The surface this nanobody covered was a largely hydrophobic patch of helices and neighbouring loops on a bacterial CRISPR type III-associated protein domain-containing protein. Nothing here was measured: every structure and every effect on binding is a prediction.

Target: MAKAKLTFEFLGYWHMGSGAGEGANLDAIVIKTKAGLPFIPGRTVKGIVRESVFSMEELGISGEESGEKLAAEGTTDKLFGKGSPDNSRFDTTFGELMFTSATLGYYMERWAGEPDNEEKRELLYQQVASTKIDNRGLADDKSLRRIEVTVPLKLTAYAESRSEGSDWISVLKAAAPLIRHIGSHRHRGLGRVLVNVEEVS

Starting nanobody: QVQLQESGGGLVQPGGSLRLSCAASGSVSSILMMGWYRQVPGKERELVATIRILGQTKFADSARGRFTISRGNAKNTVYLQMNNLKPEDTAVYYCWSVTLYVGLDDTWGQGTQVTVSS

Backbone model:
Amino acid sequence: MAKAKLTFEFLGYWHMGSGAGEGANLDAIVIKTKAGLPFIPGRTVKGIVRESVFSMEELGISGEESGEKLAAEGTTDKLFGKGSPDNSRFDTTFGELMFTSATLGYYMERWAGEPDNEEKRELLYQQVASTKIDNRGLADDKSLRRIEVTVPLKLTAYAESRSEGSDWISVLKAAAPLIRHIGSHRHRGLGRVLVNVEEVS
Amino acid sequence: QVQLQESGGGLVQPGGSLRLSCAASGSVSSILMMGWYRQVPGKERELVATIRILGQTKFADSARGRFTISRGNAKNTVYLQMNNLKPEDTAVYYCWSVTLYVGLDDTWGQGTQVTVSS
């Protein structure tokens, strides 16, 4: 069964919000694993990739070697499903693709879980002013409001298909370059990313 | 692996200045931050200053206002400019880096002696 590795290389600071703030001066914190590491939840990975494949489907992009469309009409719904899961609706369609979260990996998570490393893992985060963030994700320390941001780094996720025989890896490879930003505050320069997809055995 | 090489230490009179350099080699693309610690014999190493890959700096209270930290154009080299030196700044100064590899790994240079005396 074919498996793909997705690599998310952040080129600047980024913010994957948890929806919460802390204290009077920290308006937003980033989502973290149990051991305190940054990650992109698997649902979010799937949604980001789905949007890029949908954009490719709308553009009608074809494979250069075959001349056939890489994302023919209906490809997005086949791979990712129709509609969101909703217990009030009984006609949902499940997609073929399953995605992990994008993480720093198992060994990094184990390392971060050790009590002696608690202070070191905080080096992955910084607070910045929420109102004056430059193109590198940096701001004047004297601003009144702050958000938490994550340093530039590379995350890895994996994808597999429930079905055999589809050319979904080529579809993802072609769609990945359409993903240019992940996370919030992109208008302030956060979340620039390079996404790569490769098949793994 | 990252290797760190310090230079620029020496003997200076109180009130004088020195500029320490640290050149990183090896797997330098994985460096998250670099900086300087110092150690007086019989004491633990203490932070002096750090600089992150995008230029943010942090200083120990003892260094703030007198020292500056910067990176070279290639970003593999960091500098510690030490002004208005005092006898209590006498120590071995170590370059330090943190890389993201398997965990956050510290790498240390061999150290350079700074002596401030009349």

Numbering runs sequentially along each chain and follows no antibody scheme. The nanobody's CDR3 lay against the target's helical residues Met108, Trp111, Lys120, Leu123 and Leu124, while CDR1 and CDR2 reached loop residues Tyr13, Val151 and Pro152. All mutations were in the nanobody, and each mutant was compared with the baseline, the best design up to that point.

## Mutant 1: Leu54→Trp + Gln56→Ala

In CDR2, Leu54 packed against the target's Tyr13 and Pro152, and Gln56 lay against Tyr13 and hydrogen-bonded to it. The mutant was a poorer predicted binder. It could not be placed reliably on the target, so its contacts are unknown. Alanine cannot make that side-chain hydrogen bond, and tryptophan may have crowded the loops.

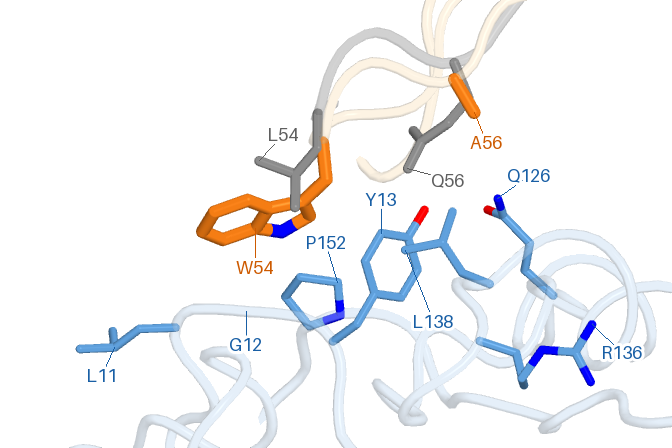
Leu54→Trp + Gln56→Ala near target Tyr13 and Pro152, with old side chains in gray, new ones in orange and target residues in blue. Each close-up shows one of several predicted models, with close polar atoms joined by dashes; the description keeps to bonds found in a majority of the models.

## Mutant 2: Leu54→Ile + Gln56→Tyr + Leu104→Val

The same CDR2 pair beside Tyr13 changed along with CDR3's Leu104, which rested on the target's Trp111, Lys120 and Leu124. This combination came out behind in the prediction, with no dependable binding geometry. Valine may have been too short to span the helical patch, though either CDR2 mutation could also be responsible.

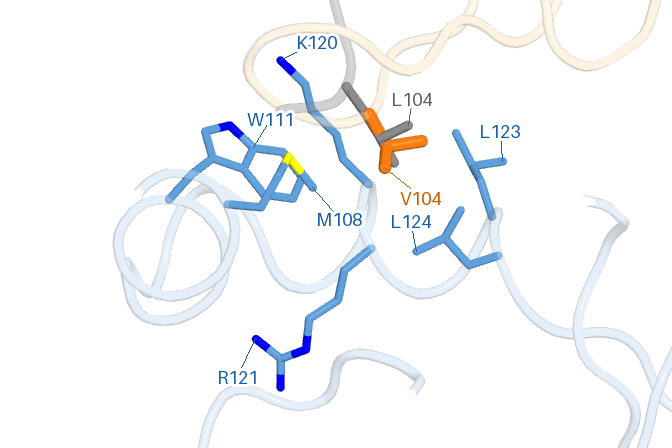
Leu104→Val beside target Trp111, Lys120 and Leu124.

## Mutant 3: Leu100→Thr + Leu104→Phe

Leu100 in CDR3 touched the target's Met108 and Leu153, close to Leu104's seat on Trp111 and Leu124. Replacing both was predicted to diminish binding sharply, and no trustworthy complex emerged. Threonine offers less nonpolar surface than leucine, and a flat, rigid ring may fit poorly at 104.

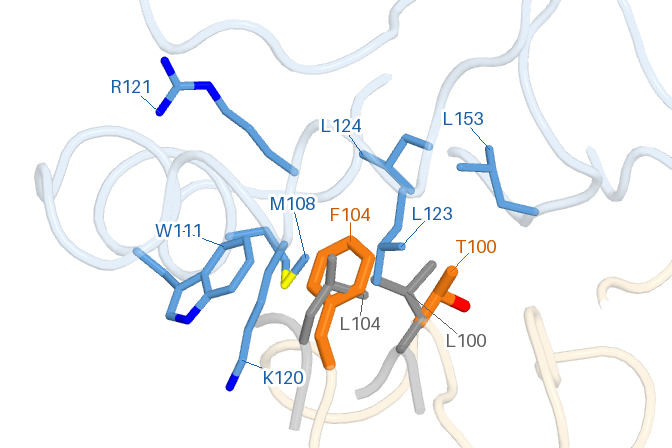
Leu100→Thr + Leu104→Phe among target Met108, Trp111, Leu124 and Leu153.

## Mutant 4: Leu32→Lys + Leu54→Pro

Leu32 in CDR1 leaned on the target's Val151, and Leu54 on Tyr13 and Pro152. The result was a poorer predicted binder whose position was uncertain. Lysine would bring a charge to a nonpolar contact, while proline would shorten CDR2's reach and constrain its backbone.

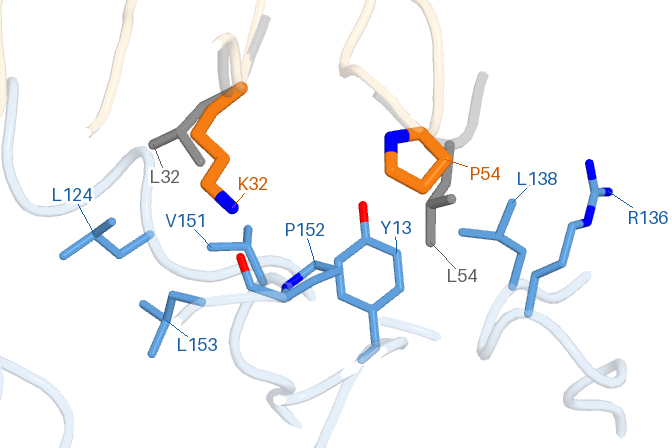
Leu32→Lys + Leu54→Pro near target Tyr13, Val151 and Pro152, with the mutant laid onto the earlier design's pose.

## Mutant 5: Leu104→Phe + Asp106→Leu

Both original residues met the target's Lys120, Leu104 by packing and Asp106 through a salt bridge. The mutant fell far behind in the prediction and had no convincing placement. Leucine cannot pair with lysine's charge, which plausibly compounded an awkward fit of the ring at 104.

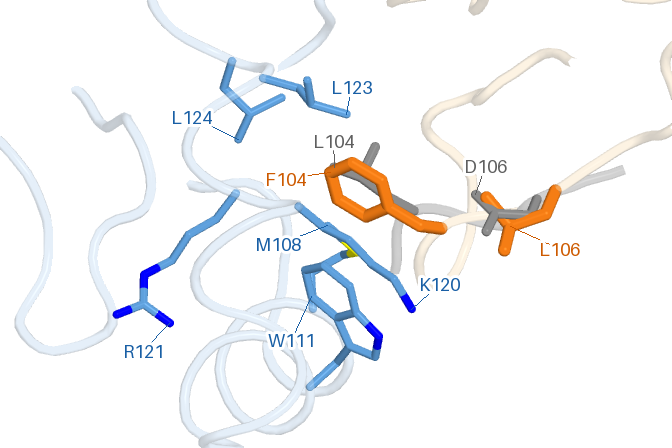
Leu104→Phe + Asp106→Leu near target Trp111, Lys120 and Leu124.

## Mutant 6: Gly103→Arg + Leu104→Tyr

Gly103 only grazed the target's Met108 and Trp111, next to the more firmly seated Leu104. This pair made a much poorer predicted binder, again without a reliable pose. Arginine would put positive charge near the target's Lys120 and Arg121, and tyrosine may have shared phenylalanine's apparent shape problem.

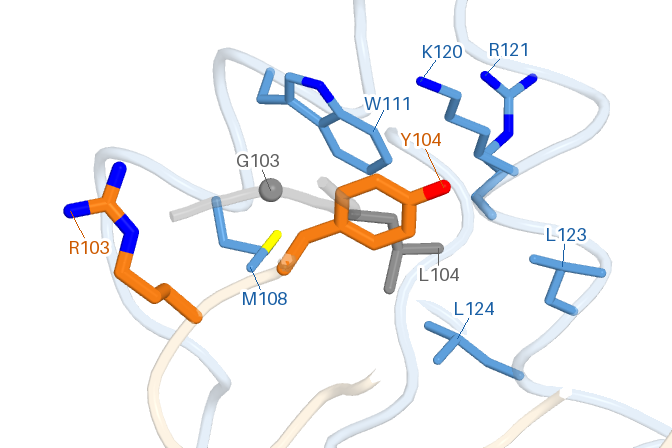
Gly103→Arg + Leu104→Tyr facing target Met108, Trp111, Lys120 and Arg121.

## Mutant 7: Leu32→Thr + Gln56→Met + Asp106→Trp

These mutations replaced the residues that packed on the target's Val151, hydrogen-bonded to Tyr13 and paired with Lys120, respectively. Together they were predicted to diminish binding. The docking was too uncertain to read, but giving up both polar interactions while shrinking a hydrophobic side chain is a plausible cause.

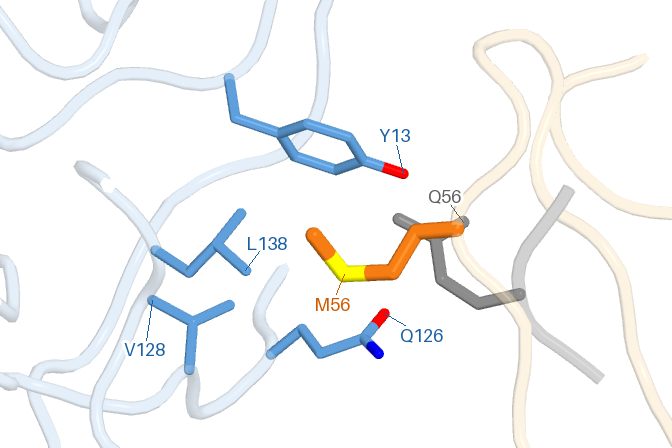
Gln56→Met near target Tyr13, Gln126 and Val128.

## Mutant 8: Val98→Ile + Val102→Glu

In CDR3, Val98 sat against the target's Leu123, and Val102 just brushed Tyr107. The mutant came out ahead in the prediction, and both mutations entered the baseline. Ile98 kept the Leu123 contact, Glu102 settled against Tyr107, and the nanobody's Arg52 gained packing on Gln126. Longer side chains may have closed small gaps, though their contributions cannot be separated.

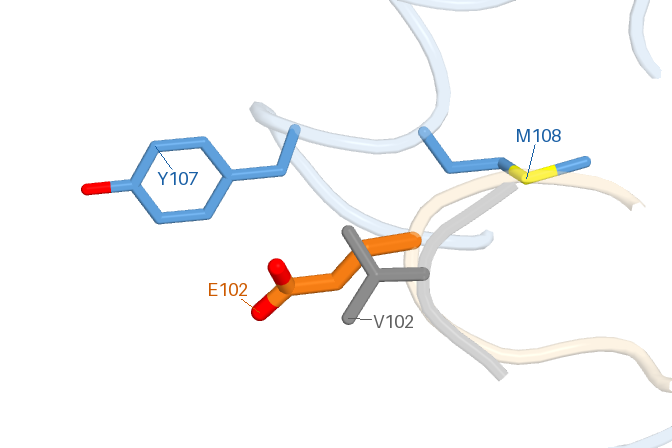
Val102→Glu beside target Tyr107 and Met108.

## Mutant 9: Ile53→Pro + Gly103→Leu + Leu104→Ile

In the new baseline, CDR2's Ile53 had no consistent contact, and Gly103 still skimmed the target's Met108 and Trp111. Leu104 packed on Trp111, Lys120, Leu123 and Leu124, with a backbone hydrogen bond to Lys120. The mutations were predicted to boost binding greatly, and all three were kept.

Leu103 now packed on Met108 and Trp111, Ile104 spanned Met108, Trp111, Lys120 and Leu124, and Pro53 lightly touched Tyr13. The nanobody's Leu32 also picked up Leu123, Leu124 and Val151. Some contacts disappeared, including that backbone hydrogen bond, Glu102 on Tyr107 and Leu100 on Met108. Filling the space beside glycine with a hydrophobic side chain probably helped, but no mutation was tested alone.

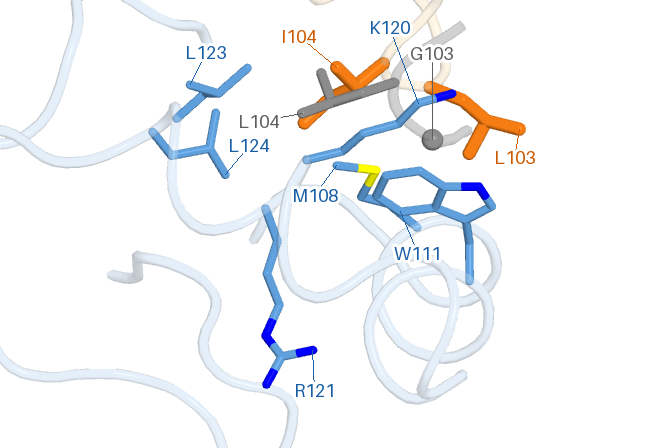
Gly103→Leu + Leu104→Ile against target Met108, Trp111, Lys120 and Leu124.

## Mutant 10: Met33→Ala + Thr99→Ser

Met33 in CDR1 rested on the target's Leu123, while Thr99 in CDR3 had no lasting contact. Trimming both gave a better predicted binder, which became the baseline. Neither new residue held a steady contact, but the nanobody's Asp106 regained its salt bridge to Lys120. Smaller side chains may have let the loops settle, although the contacts explain this result only in part.

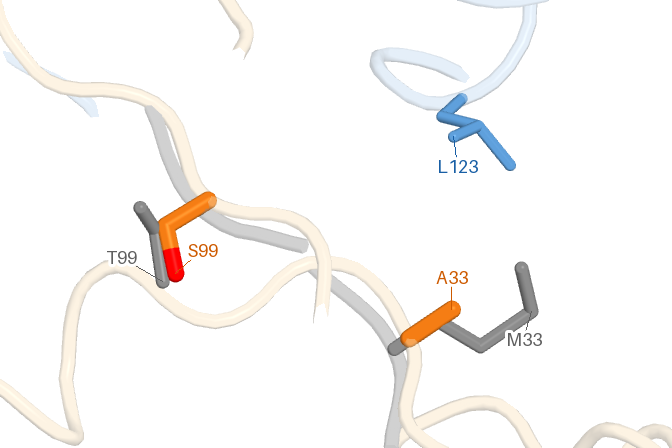
Met33→Ala + Thr99→Ser with target Leu123.

## Mutant 11: Leu54→Gln + Leu103→Tyr + Ile104→Leu

By now Leu54 lay on the target's Tyr13 and Gln126, Leu103 on Tyr107, Met108 and Trp111, and Ile104 on Met108, Trp111, Lys120 and Leu124. The prediction put this mutant far behind. Gln54 retained only Tyr13, Tyr103 only Tyr107, and Leu104 let go of Leu124. The nanobody's Leu32 lost Leu123 and Leu124 as well. A new hydrogen bond from Arg52 to the target's Tyr125 backbone apparently could not offset the thinner packing.

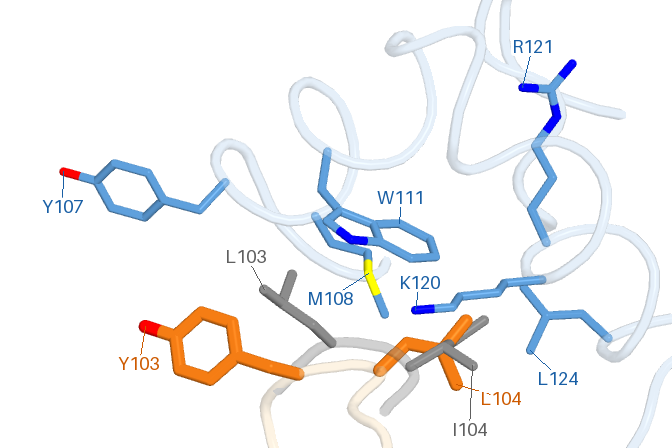
Leu103→Tyr + Ile104→Leu near target Tyr107, Met108, Trp111 and Leu124.

## Mutant 12: Leu100→Val + Ile104→Leu

Leu100 contacted the target's Leu153, and Ile104 stretched from Trp111 to Leu124. Conservative as they look, these swaps were predicted to diminish binding steeply. Val100 lost Leu153 and only grazed Leu124, which Leu104 again missed. Nanobody Gln56 gained a hydrogen bond to Gln126, and Lys58 a salt bridge to Glu119, without rescuing the design. Side-chain length and branching seem to matter here, beyond hydrophobicity alone.

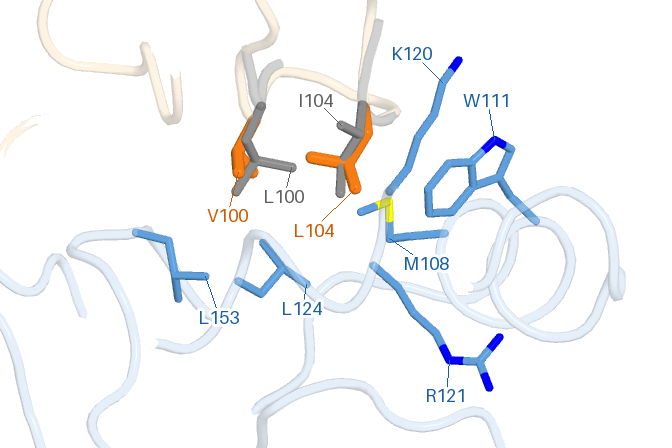
Leu100→Val + Ile104→Leu near target Trp111, Leu124 and Leu153.

## Mutant 13: Leu54→Ile + Leu103→Ile + Ile104→Thr

Leu54 bridged the target's Tyr13 and Gln126, while Leu103 and Ile104 shared Met108 and Trp111. The mutant was a far poorer predicted binder. Ile54 kept only Gln126. Ile103 took over the contacts Ile104 had made, and Thr104 moved to Tyr107 and Trp111. This suggests that CDR3 shifted, perhaps because polar threonine suited the hydrophobic site poorly.

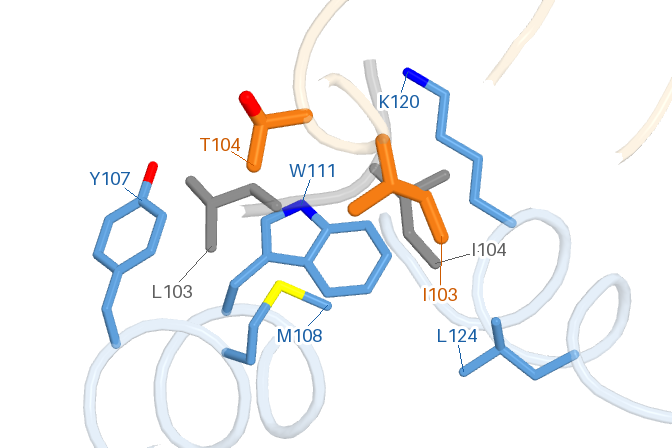
Leu103→Ile + Ile104→Thr near target Tyr107, Trp111 and Leu124, with the old binder laid onto the new pose.

## Mutant 14: Leu32→Val + Asp106→Glu

Leu32 reached the target's Leu123, Leu124 and Val151, and Asp106 paired with Lys120. These mutations came out far behind in the prediction. Glu106 preserved the salt bridge, but Val32 held only Val151. In CDR3, Leu103 lost Trp111, and Ile104 lost Lys120 and Leu124. Despite new contacts from Ala33 and Arg52, the shorter valine or the longer acid probably unsettled the hydrophobic packing.

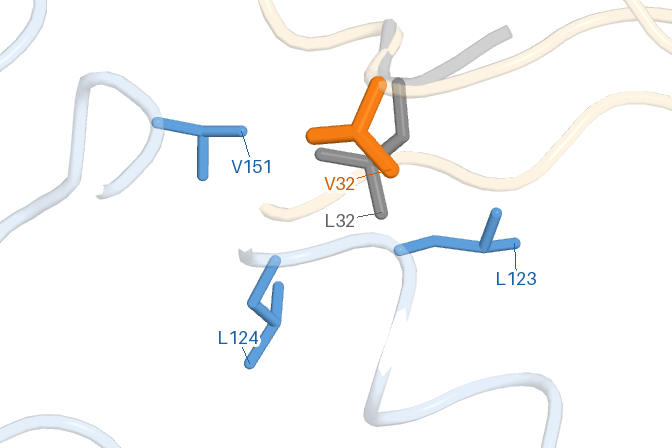
Leu32→Val beside target Leu123, Leu124 and Val151.

## Mutant 15: Pro53→Leu + Leu103→Trp + Ile104→Glu

Pro53 made glancing contact with the target's Tyr13 and Gln126, while Leu103 and Ile104 covered the patch around Trp111. The outcome was a much poorer predicted binder. Leu53 found Val151, and Trp103 spread over Leu37, Met108, Trp111, Arg121 and Leu124, with a backbone hydrogen bond to Lys120. Glu104, however, kept only Trp111. Even that broad tryptophan contact and new polar links from Arg52 and Lys58 seemingly could not compensate for replacing a well-packed isoleucine with a charge.

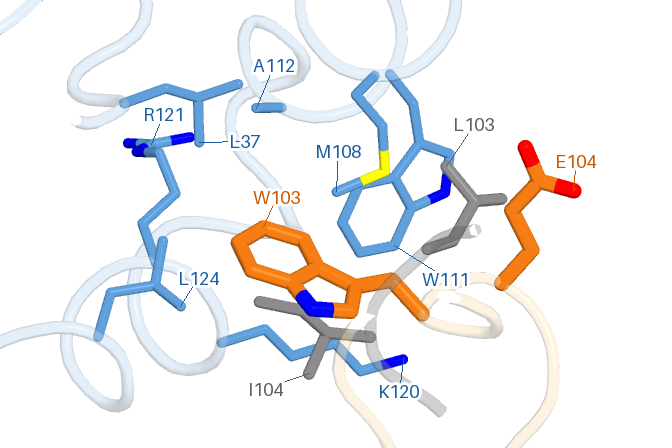
Leu103→Trp + Ile104→Glu among target Leu37, Met108, Trp111, Arg121 and Leu124.

## What the predictions favor

The best design was mutant 10, a far better predicted binder than the start, with a confidently modelled interface. It carried Met33→Ala + Ile53→Pro + Val98→Ile + Thr99→Ser + Val102→Glu + Gly103→Leu + Leu104→Ile.

Final nanobody: QVQLQESGGGLVQPGGSLRLSCAASGSVSSILAMGWYRQVPGKERELVATIRPLGQTKFADSARGRFTISRGNAKNTVYLQMNNLKPEDTAVYYCWSISLYELIDDTWGQGTQVTVSS

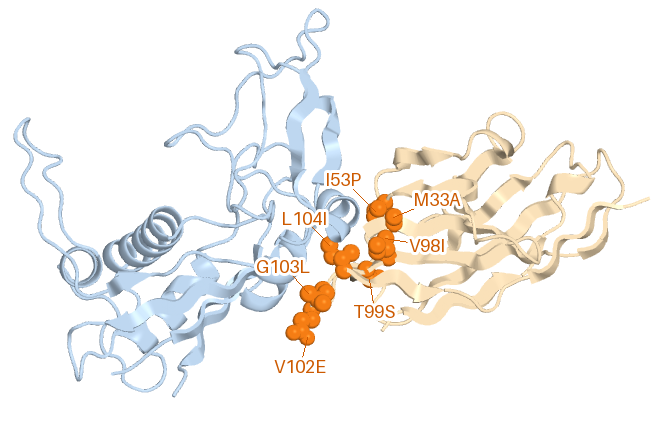
The final complex, with the target in pale blue, the nanobody in pale orange and side chains that differ from the start as orange spheres.

The predictions favored medium-sized aliphatic side chains fitted closely to the target's helices. Nanobody Leu103 and Ile104 covered Met108 and Trp111, extending to Tyr107 and Leu124 respectively. Leu32 joined Leu123, Leu124 and Val151, Ile98 lay on Lys120 and Leu123, and Leu100 reached Leu153. Around them, Leu54 packed on Tyr13 and Gln126, Arg52 hydrogen-bonded to the Leu123 backbone, and Asp106 paired with Lys120. Small residues suited positions 33 and 99.

Because mutations always came in groups, the cautions are inferences. The predictions argued against aromatic or charged residues at 103 and 104, shorter side chains at 32, 100 and 104, and replacing Leu54 or Asp106. Even exchanges between leucine and isoleucine deserved care, and extra hydrogen bonds or salt bridges did not make up for lost hydrophobic packing.